Engineer: The target is a bacterial phage XkdN-like tail assembly chaperone (TAC): MSKTEIIGQATPEQIQEWKGKNGGVIFKITVTDKEEKKHVCYLRKPRRKDISAASVAARVDQLKFNETLMRQCWLGGDPEIRTDDDLFLAASGQVADIVEVAEAELEKL

The starting binder is an antibody Fv: VH: QVQLVQSGAEVKKPGASVKVSCKASGYTFTDHAMHWVRQAPGQGLEWMGYINPRRGTTKYNEKFKGKATMTSDTSASTAYMELSSLRSDDTAVYYCARGGKESLVIDYWGQGTTVTVSS VL: DIVMTQSPSTLSASVGDRVTITCKASQSVFRYLAWYQQKPGKAPKLLISDATSLESGVPSRFSGSGSGTEFTLTISSLQPDDFATYFCQQYDLLPFTFGQGTKLEIK

The two are predicted to dock like this:
Amino acid sequence: MSKTEIIGQATPEQIQEWKGKNGGVIFKITVTDKEEKKHVCYLRKPRRKDISAASVAARVDQLKFNETLMRQCWLGGDPEIRTDDDLFLAASGQVADIVEVAEAELEKL
Amino acid sequence: QVQLVQSGAEVKKPGASVKVSCKASGYTFTDHAMHWVRQAPGQGLEWMGYINPRRGTTKYNEKFKGKATMTSDTSASTAYMELSSLRSDDTAVYYCARGGKESLVIDYWGQGTTVTVSS
Amino acid sequence: DIVMTQSPSTLSASVGDRVTITCKASQSVFRYLAWYQQKPGKAPKLLISDATSLESGVPSRFSGSGSGTEFTLTISSLQPDDFATYFCQQYDLLPFTFGQGTKLEIK
């Protein structure tokens, strides 16, 4: 028996529904607590409006950037990731990685 | 069908305790947080906290820390809230209420338990 | 704590009317806003979650709108069964908080 119960795991059907409503891409964040239990949540890809709101919040407190982004993009999962400080801090380290930055080149012709 | 059935009304004197029960049926008890909400006579609703029955973890509104103790018995699908050191301003209706599986929104409510504290 | 302020406190209306109840948050709660209906002597009943999502079994004459700090519950054609007190509630940040309520009286 695995000791690692996964709290907040969505069904494949739920994941497919979220993907269909959110442009085909969603993100899963997994955090492991002190008892080696896994907690998961699901986020949609951030939009410009989400990043803008997070940037405004970050002027007050840089942790507010990640918190705001998670609140804006939340699809489902274990809501204690948002209400438990240890779970939140662990998850927030993953939030920046979901921001996709396109690369561009400038050529002078 | 989701149902939350609470214990009956209580009349208590100041300084006493009361333990309200909330028996859940129609769903998997450990999949949903159980919230407690109070409503004093003629007043609005006040969130007291919740318990996660799967883990036994609690989150309290700071106003009720030390006043309320939330527990659960998963084998009986029952949540409990104990109020200690009762005062007359603890007179209220107390609701248990189920949180959603993937959010903390309250989707089903018990019928309420009236606790009256008077000398 | 996030303060939720409803207006109006009391609303009188006739069957068939369109009614609107507003809820303002003291800071953004994003979409984490619910609306409840409570009839005298009864527990509240969830009408709308996530600001706009109508709960199963709730009549389609109920709708919610808004995000951030300002939210609206609308009843498009008031029915006798809609006499009740309505509460908004934020579930974004702990402690969760409710508006003070709007009593809807039917003439």
């Amino acid at each position: 028996m695995s000791k690692t119960e996964i709290i907040g795991q969505a069904t494949p059907e739920q994941i497919q529904e979220w993907k269909g409503k959110n442009g085909g891409v969603i993100f899963k964040i997994t955090v492991t607590d002190k008892e080696e239990k896994k907690h998961v949540c699901y986020l949609r890809k951030p939009r410009r409006k989400d990043i803008s709101a997070a940037s405004v919040a970050a002027r007050v407190d840089q942790l507010k950037f990640n918190e705001t982004l998670m609140r804006q993009c939340w699809l489902g999962g274990d809501p204690e990731i948002r209400t438990d400080d240890d779970l939140f801090l662990a998850a927030s380290g993953q939030v920046a990685d979901i921001v996709e930055v396109a690369e561009a080149e400038l050529e002078k012709l | 069908q989701v149902q939350l059935v609470q214990s009956g009304a209580e009349v208590k004197k100041p300084g006493a305790s009361v333990k309200v029960s909330c028996k859940a049926s129609g769903y998997t008890f450990t999949d949903h947080a159980m919230h407690w909400v109070r409503q004093a006579p003629g007043q609005g609703l006040e969130w007291m906290g919740y318990i996660n029955p799967r883990r036994g973890t609690t989150k309290y509104n700071e106003k009720f820390k030390g006043k309320a103790t939330m527990t659960s018995d998963t084998s009986a699908s029952t949540a409990y809230m104990e109020l200690s050191s009762l005062r007359s301003d603890d007179t209220a209706v107390y609701y248990c209420a189920r949180g959603g599986k993937e959010s903390l929104v309250i989707d089903y409510w018990g019928q309420g338990t009236t606790v009256t504290v008077s000398s | 704590d996030i303060v939720m302020t409803q207006s109006p406190s009391t609303l009188s209306a006739s069957v068939g009317d369109r009614v609107t109840i507003t809820c303002k948050a003291s800071q953004s709660v994003f979409r984490y806003l619910a609306w409840y209906q409570q009839k005298p002597g009864k527990a509240p009943k969830l009408l709308i979650s996530d600001a706009t999502s109508l709960e199963s079994g709730v009549p389609s004459r109920f709708s919610g709108s808004g995000s951030g700090t300002e939210f609206t519950l609308t009843i498009s054609s008031l029915q006798p069964d809609d006499f009740a007190t309505y509460f908004c509630q934020q579930y974004d940040l702990l402690p969760f908080t409710f508006g003070q309520g709007t009593k809807l009286e039917i003439k």

Where do they meet?

Analyst: Mainly along the target's Arg71 to Thr83, with the heavy chain around Glu80 and the light chain around Arg71. All structures and outcomes here are computed predictions, not measurements. H: and L: mark heavy and light residues, target residues are unprefixed, and each chain is numbered sequentially.

Engineer: What does H:Asn52 to Arg do in CDR-H2?

Analyst: It ranks far worse than the start. The asparagine hydrogen-bonds to Glu80 and rests against it. Arginine could complement that charge but may be too long; it yields no reliable pose.

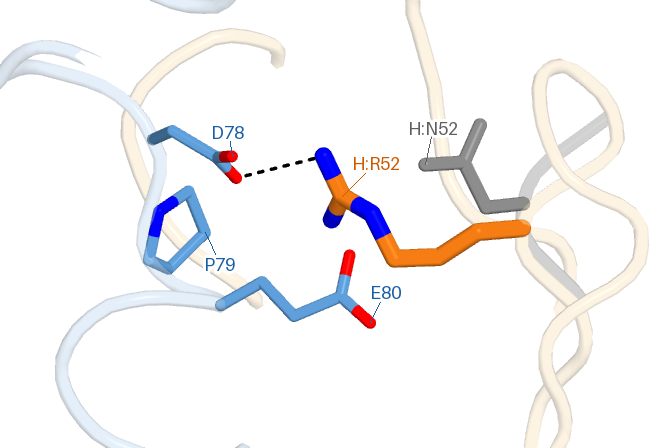
H:Asn52 to Arg near Asp78, Pro79 and Glu80, with the old side chain gray, the new orange and target residues blue. In every panel, a dashed line is a polar contact in that particular model; a bond that most other predictions lack is treated as absent in the text.

Engineer: And L:Arg31 to Trp, in CDR-L1?

Analyst: The modelled interaction gets much weaker. Arginine hydrogen-bonds to the Trp74 backbone, which a rigid indole may be unable to reach, though the new arrangement is uncertain.

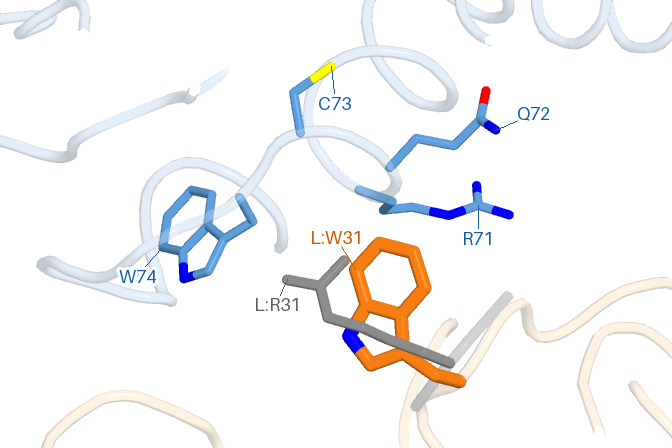
L:Arg31 to Trp beside Arg71, Gln72 and Trp74.

Engineer: What about H:Arg54 to Ala, H:Glu102 to Phe and L:Leu93 to Ile?

Analyst: The ranking hardly moves. In CDR-H3, phenylalanine improves on glutamate's marginal contacts by packing against Ala10, Gly76 and Gly77. However, H:Arg54's salt bridge to Glu5 disappears and isoleucine loosens the packing on Arg71, so gains and losses may cancel.

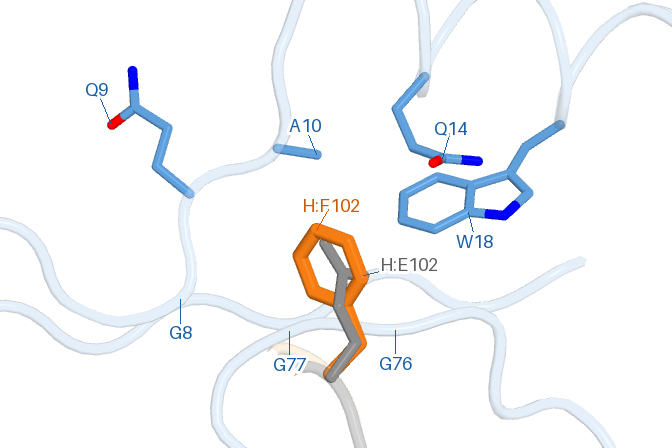
H:Glu102 to Phe near Ala10, Gly76 and Gly77.

Engineer: H:Arg55 to Lys alone?

Analyst: Predicted binding is essentially unchanged. Salt bridges to Asp33 and Glu80 go, while H:Lys59 trades a Thr83 backbone bond for a possibly compensating bridge to Asp84.

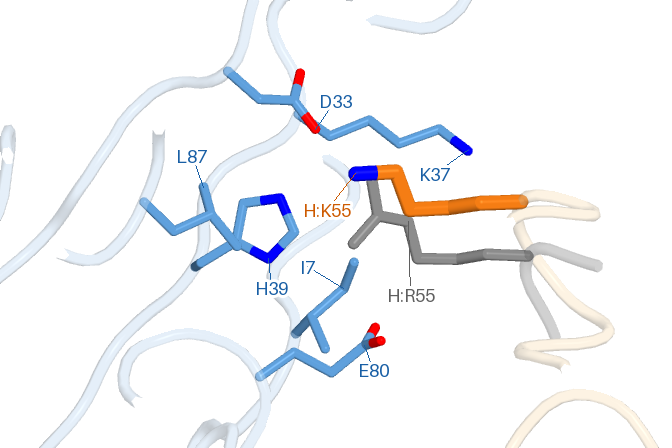
H:Arg55 to Lys among Asp33, His39 and Glu80.

Engineer: Suppose H:Arg54 to Ala and H:Glu102 to Phe come with L:Leu93 to Thr?

Analyst: That ranks about level with the start, still the best design so far. Threonine hydrogen-bonds to Arg71 where leucine packs, and phenylalanine also reaches Gln14 and Trp18, but the Glu5 bridge is again missing.

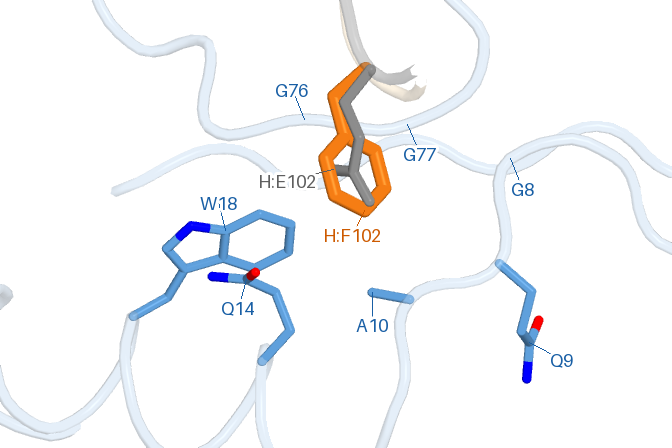
H:Glu102 to Phe with Ala10, Gln14 and Trp18.

Engineer: How about H:Glu102 to Leu, L:Val29 to Asp and L:Phe30 to Leu?

Analyst: This ranks better, and all three carry forward. H:Leu102 settles against Gly8, and L:Asp29 gains a backbone hydrogen bond to Arg71, although light positions 30 and 32 lose their packing there. Removing a negative charge near an acidic surface may help, but no mutation can be credited alone.

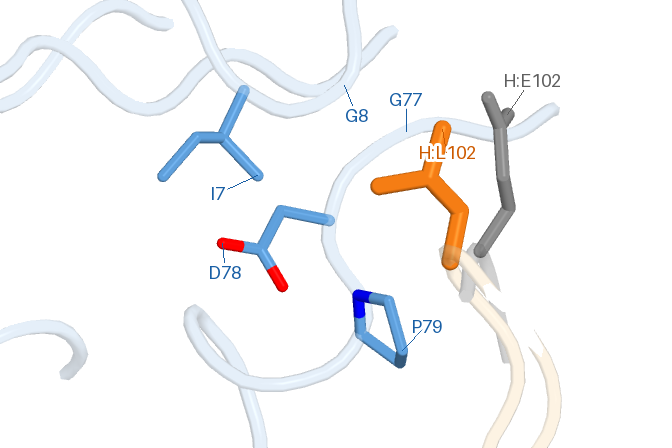
H:Glu102 to Leu near Gly8 and Pro79, with the old binder overlaid on the new pose.

Engineer: From there, H:Arg55 to Lys, H:Thr57 to Lys and H:Lys59 to His?

Analyst: They are predicted to weaken binding sharply, leaving no dependable pose. Beforehand, H:Arg55 pairs with Asp33 and Asp84, H:Lys59 pairs with Asp85, and H:Thr57 only skims the target. Histidine, being mostly neutral, probably replaces that lysine poorly.

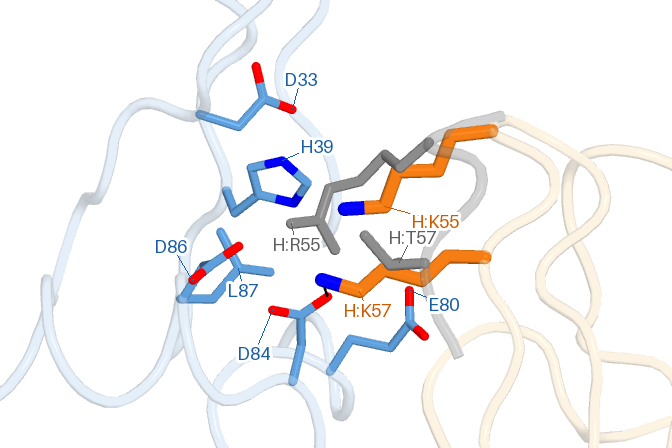
H:Arg55 to Lys and H:Thr57 to Lys near Asp33, Glu80 and Asp84.

Engineer: What of H:Arg54 to His, H:Ser103 to Ile and L:Tyr32 to Val?

Analyst: The design ranks far worse and cannot be placed with confidence. Of the replaced residues, only H:Arg54 has a firm contact, with Glu5. Earlier designs tolerate losing it, so added bulk at H:103 may matter instead.

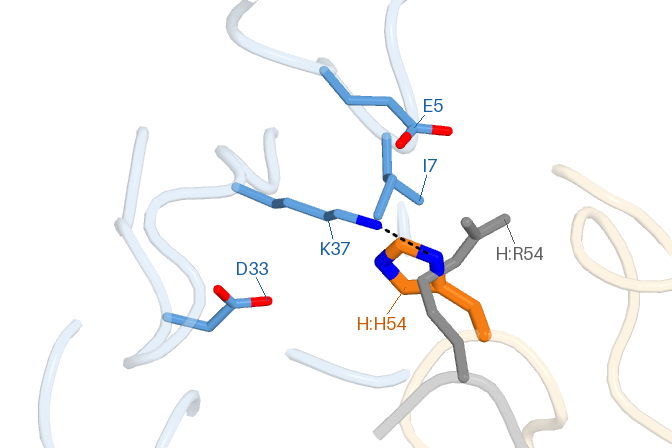
H:Arg54 to His beside Glu5 and Lys37.

Engineer: And H:Tyr50 to Asn, H:Ser103 to Met and H:Leu104 to Asn?

Analyst: These are predicted to destabilize the complex greatly. Tyrosine hydrogen-bonds to Glu80 and Thr83, and leucine covers Pro79 and Thr83. Small polar asparagines plausibly fill neither role, though their contacts are unresolved.

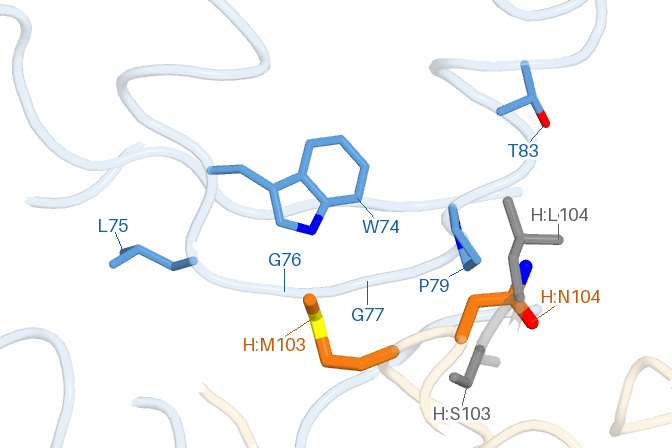
H:Leu104 to Asn and H:Ser103 to Met near Pro79 and Thr83.

Engineer: How do H:Leu104 to Arg, L:Ser28 to Gly and L:Asp92 to Leu fare?

Analyst: The modelled interaction gets far weaker, with no trustworthy pose. The serine is peripheral, but L:Asp92 in CDR-L3 forms salt bridges with Arg71 and Arg82. Removing that acid while replacing the leucine on Pro79 with a positive charge probably suits this patch badly.

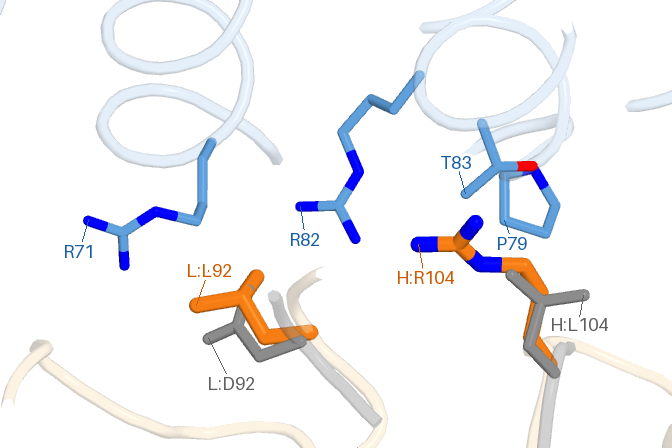
H:Leu104 to Arg and L:Asp92 to Leu, overlaid on the earlier pose, near Arg71, Pro79 and Arg82.

Engineer: H:Ser103 to Gln by itself?

Analyst: It ranks far worse, and its placement is unclear. Serine merely grazes Pro79, so contacts don't explain this. The loop may need a small residue here.

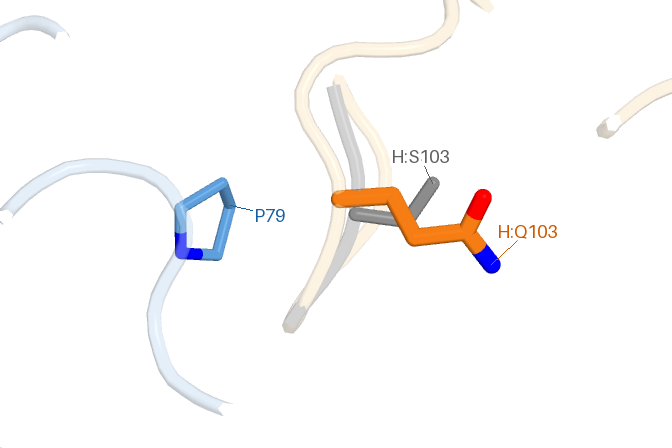
H:Ser103 to Gln beside Pro79.

Engineer: H:Ala33 to Leu, in CDR-H1?

Analyst: It is predicted to strengthen binding and joins the best design so far. Alanine makes no lasting contact, whereas leucine reaches Glu80, probably filling space beside that side chain's nonpolar stem.

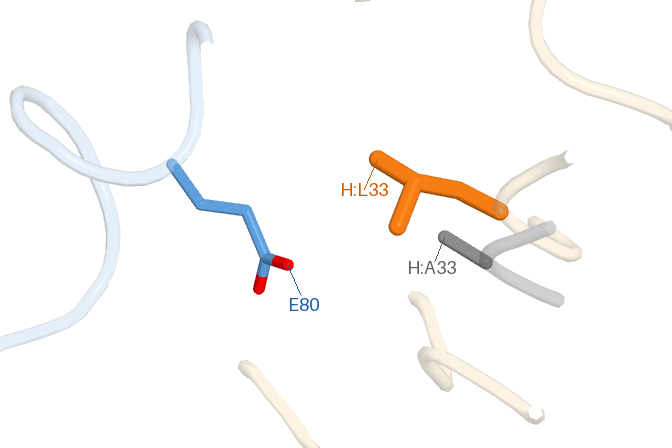
H:Ala33 to Leu beside Glu80.

Engineer: Then H:Leu102 to Tyr, L:Asp29 to Val and L:Leu93 to Glu?

Analyst: That ranks worse. Tyrosine exchanges the Gly8 contact for Ala10, Gly76 and Gly77, but both light positions let go of Arg71. Heavy-chain salt bridges to Asp33 and Asp85 also vanish, and the losses seem to outweigh the gains.

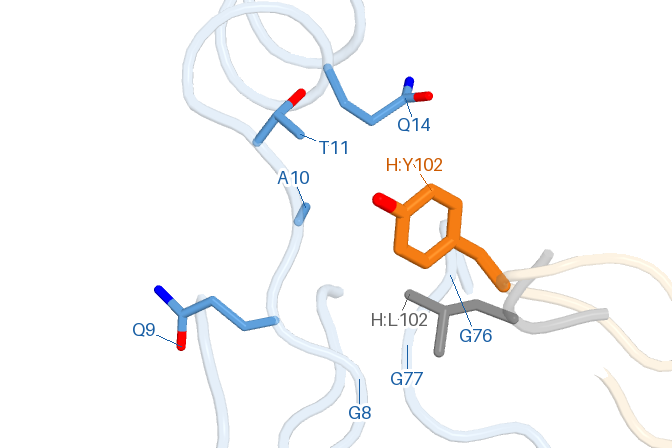
H:Leu102 to Tyr near Gly8, Ala10 and Gly77, with the old binder overlaid on the new pose.

Engineer: What happens with H:Leu104 to Tyr?

Analyst: Predicted binding weakens greatly. Tyrosine keeps the packing on Pro79 and Thr83 and even adds hydrogen bonds, but H:Leu33 and H:Tyr50 stop packing against Glu80. The larger ring may disturb its neighbours' fit.

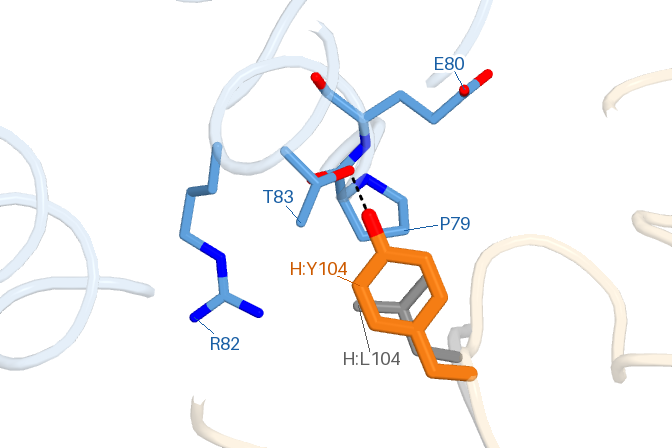
H:Leu104 to Tyr among Pro79, Glu80 and Thr83.

Engineer: And H:Tyr50 to Leu, L:Asp29 to Arg and L:Arg31 to Lys?

Analyst: The modelled interaction gets weaker. Leucine lacks tyrosine's hydrogen bonds to Glu80 and Thr83. L:Arg29 keeps the backbone bond to Arg71, but L:Lys31 loses its own bond there and sits near the similarly charged Arg44. Either chain could be responsible.

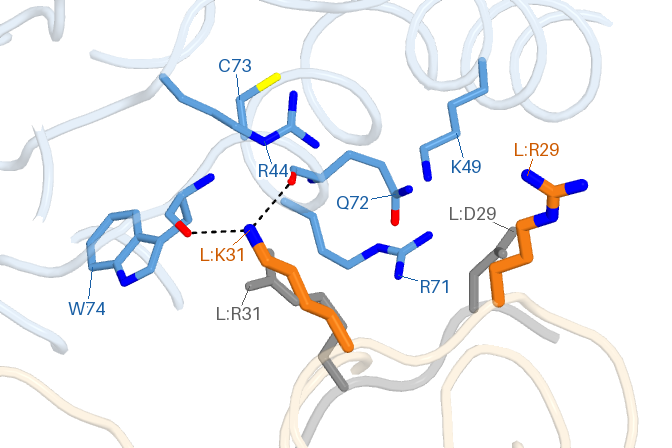
L:Arg31 to Lys and L:Asp29 to Arg near Arg44, Arg71 and Gln72.

Engineer: What about H:Leu33 to Ala, H:Leu102 to Gln and L:Arg31 to Lys?

Analyst: Together they rank far worse. Glutamine finds Ile7 and the Gly8 backbone, but alanine gives up the Glu80 packing, and lysine drops arginine's hydrogen bonds to the backbone of Arg71, Gln72 and Trp74.

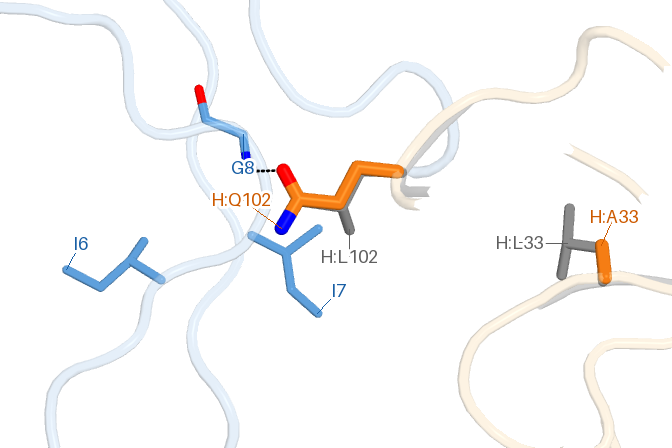
H:Leu102 to Gln and H:Leu33 to Ala with Ile7 and Gly8, the old binder overlaid on the new pose.

Engineer: And H:Arg55 to Ser, H:Lys59 to Arg and L:Arg31 to Gln?

Analyst: They are predicted to destabilize the complex severely, and no pose is convincing. Shorter, neutral residues probably cannot replace H:Arg55's salt bridges or L:Arg31's hold on the target backbone. The effect of changing H:Lys59, Asp85's partner, cannot be separated.

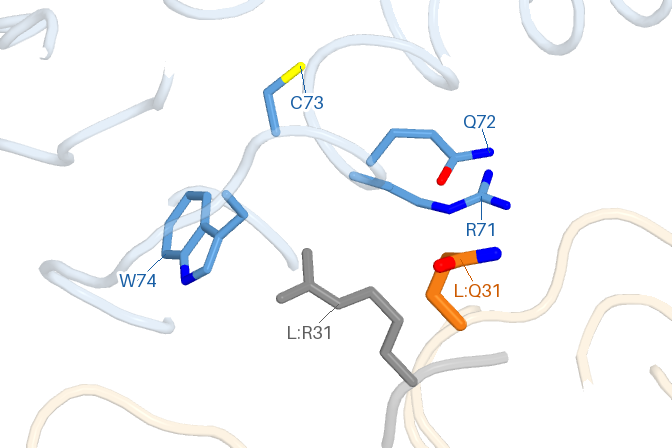
L:Arg31 to Gln beside Arg71, Gln72 and Trp74.

Engineer: Which design is best overall?

Analyst: The one combining H:Ala33 to Leu, H:Glu102 to Leu, L:Val29 to Asp and L:Phe30 to Leu. It ranks far better than the start, with a moderately confident predicted interface: VH: QVQLVQSGAEVKKPGASVKVSCKASGYTFTDHLMHWVRQAPGQGLEWMGYINPRRGTTKYNEKFKGKATMTSDTSASTAYMELSSLRSDDTAVYYCARGGKLSLVIDYWGQGTTVTVSS VL: DIVMTQSPSTLSASVGDRVTITCKASQSDLRYLAWYQQKPGKAPKLLISDATSLESGVPSRFSGSGSGTEFTLTISSLQPDDFATYFCQQYDLLPFTFGQGTKLEIK

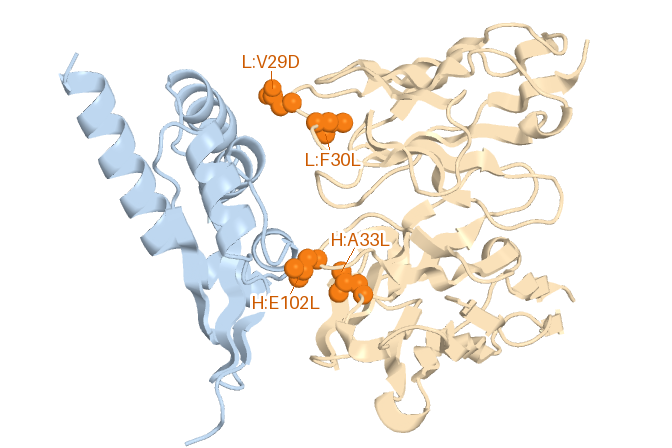
The final complex, target pale blue and binder pale orange, with mutated side chains as orange spheres.

Engineer: So what does this target want?

Analyst: The predictions favor enclosing Glu80 with nonpolar H:Leu33 and the hydrogen-bonding H:Tyr50 and H:Asn52, while aliphatic H:Leu104 covers Pro79 and Thr83. They favor positive residues at H:55 and H:59 facing the target's aspartates, an acid at L:92 for Arg71 and Arg82, and arginine at L:31 for the target backbone. H:Leu102 and L:Leu93 add packing, though support for these and the charge pairs comes from contacts and combined mutations.

They disfavor arginine at H:52, enlarging H:Ser103, aromatic or polar replacements for H:Leu104, and replacing L:Arg31. Extra contacts seem to count for little if they cost the fit around Glu80.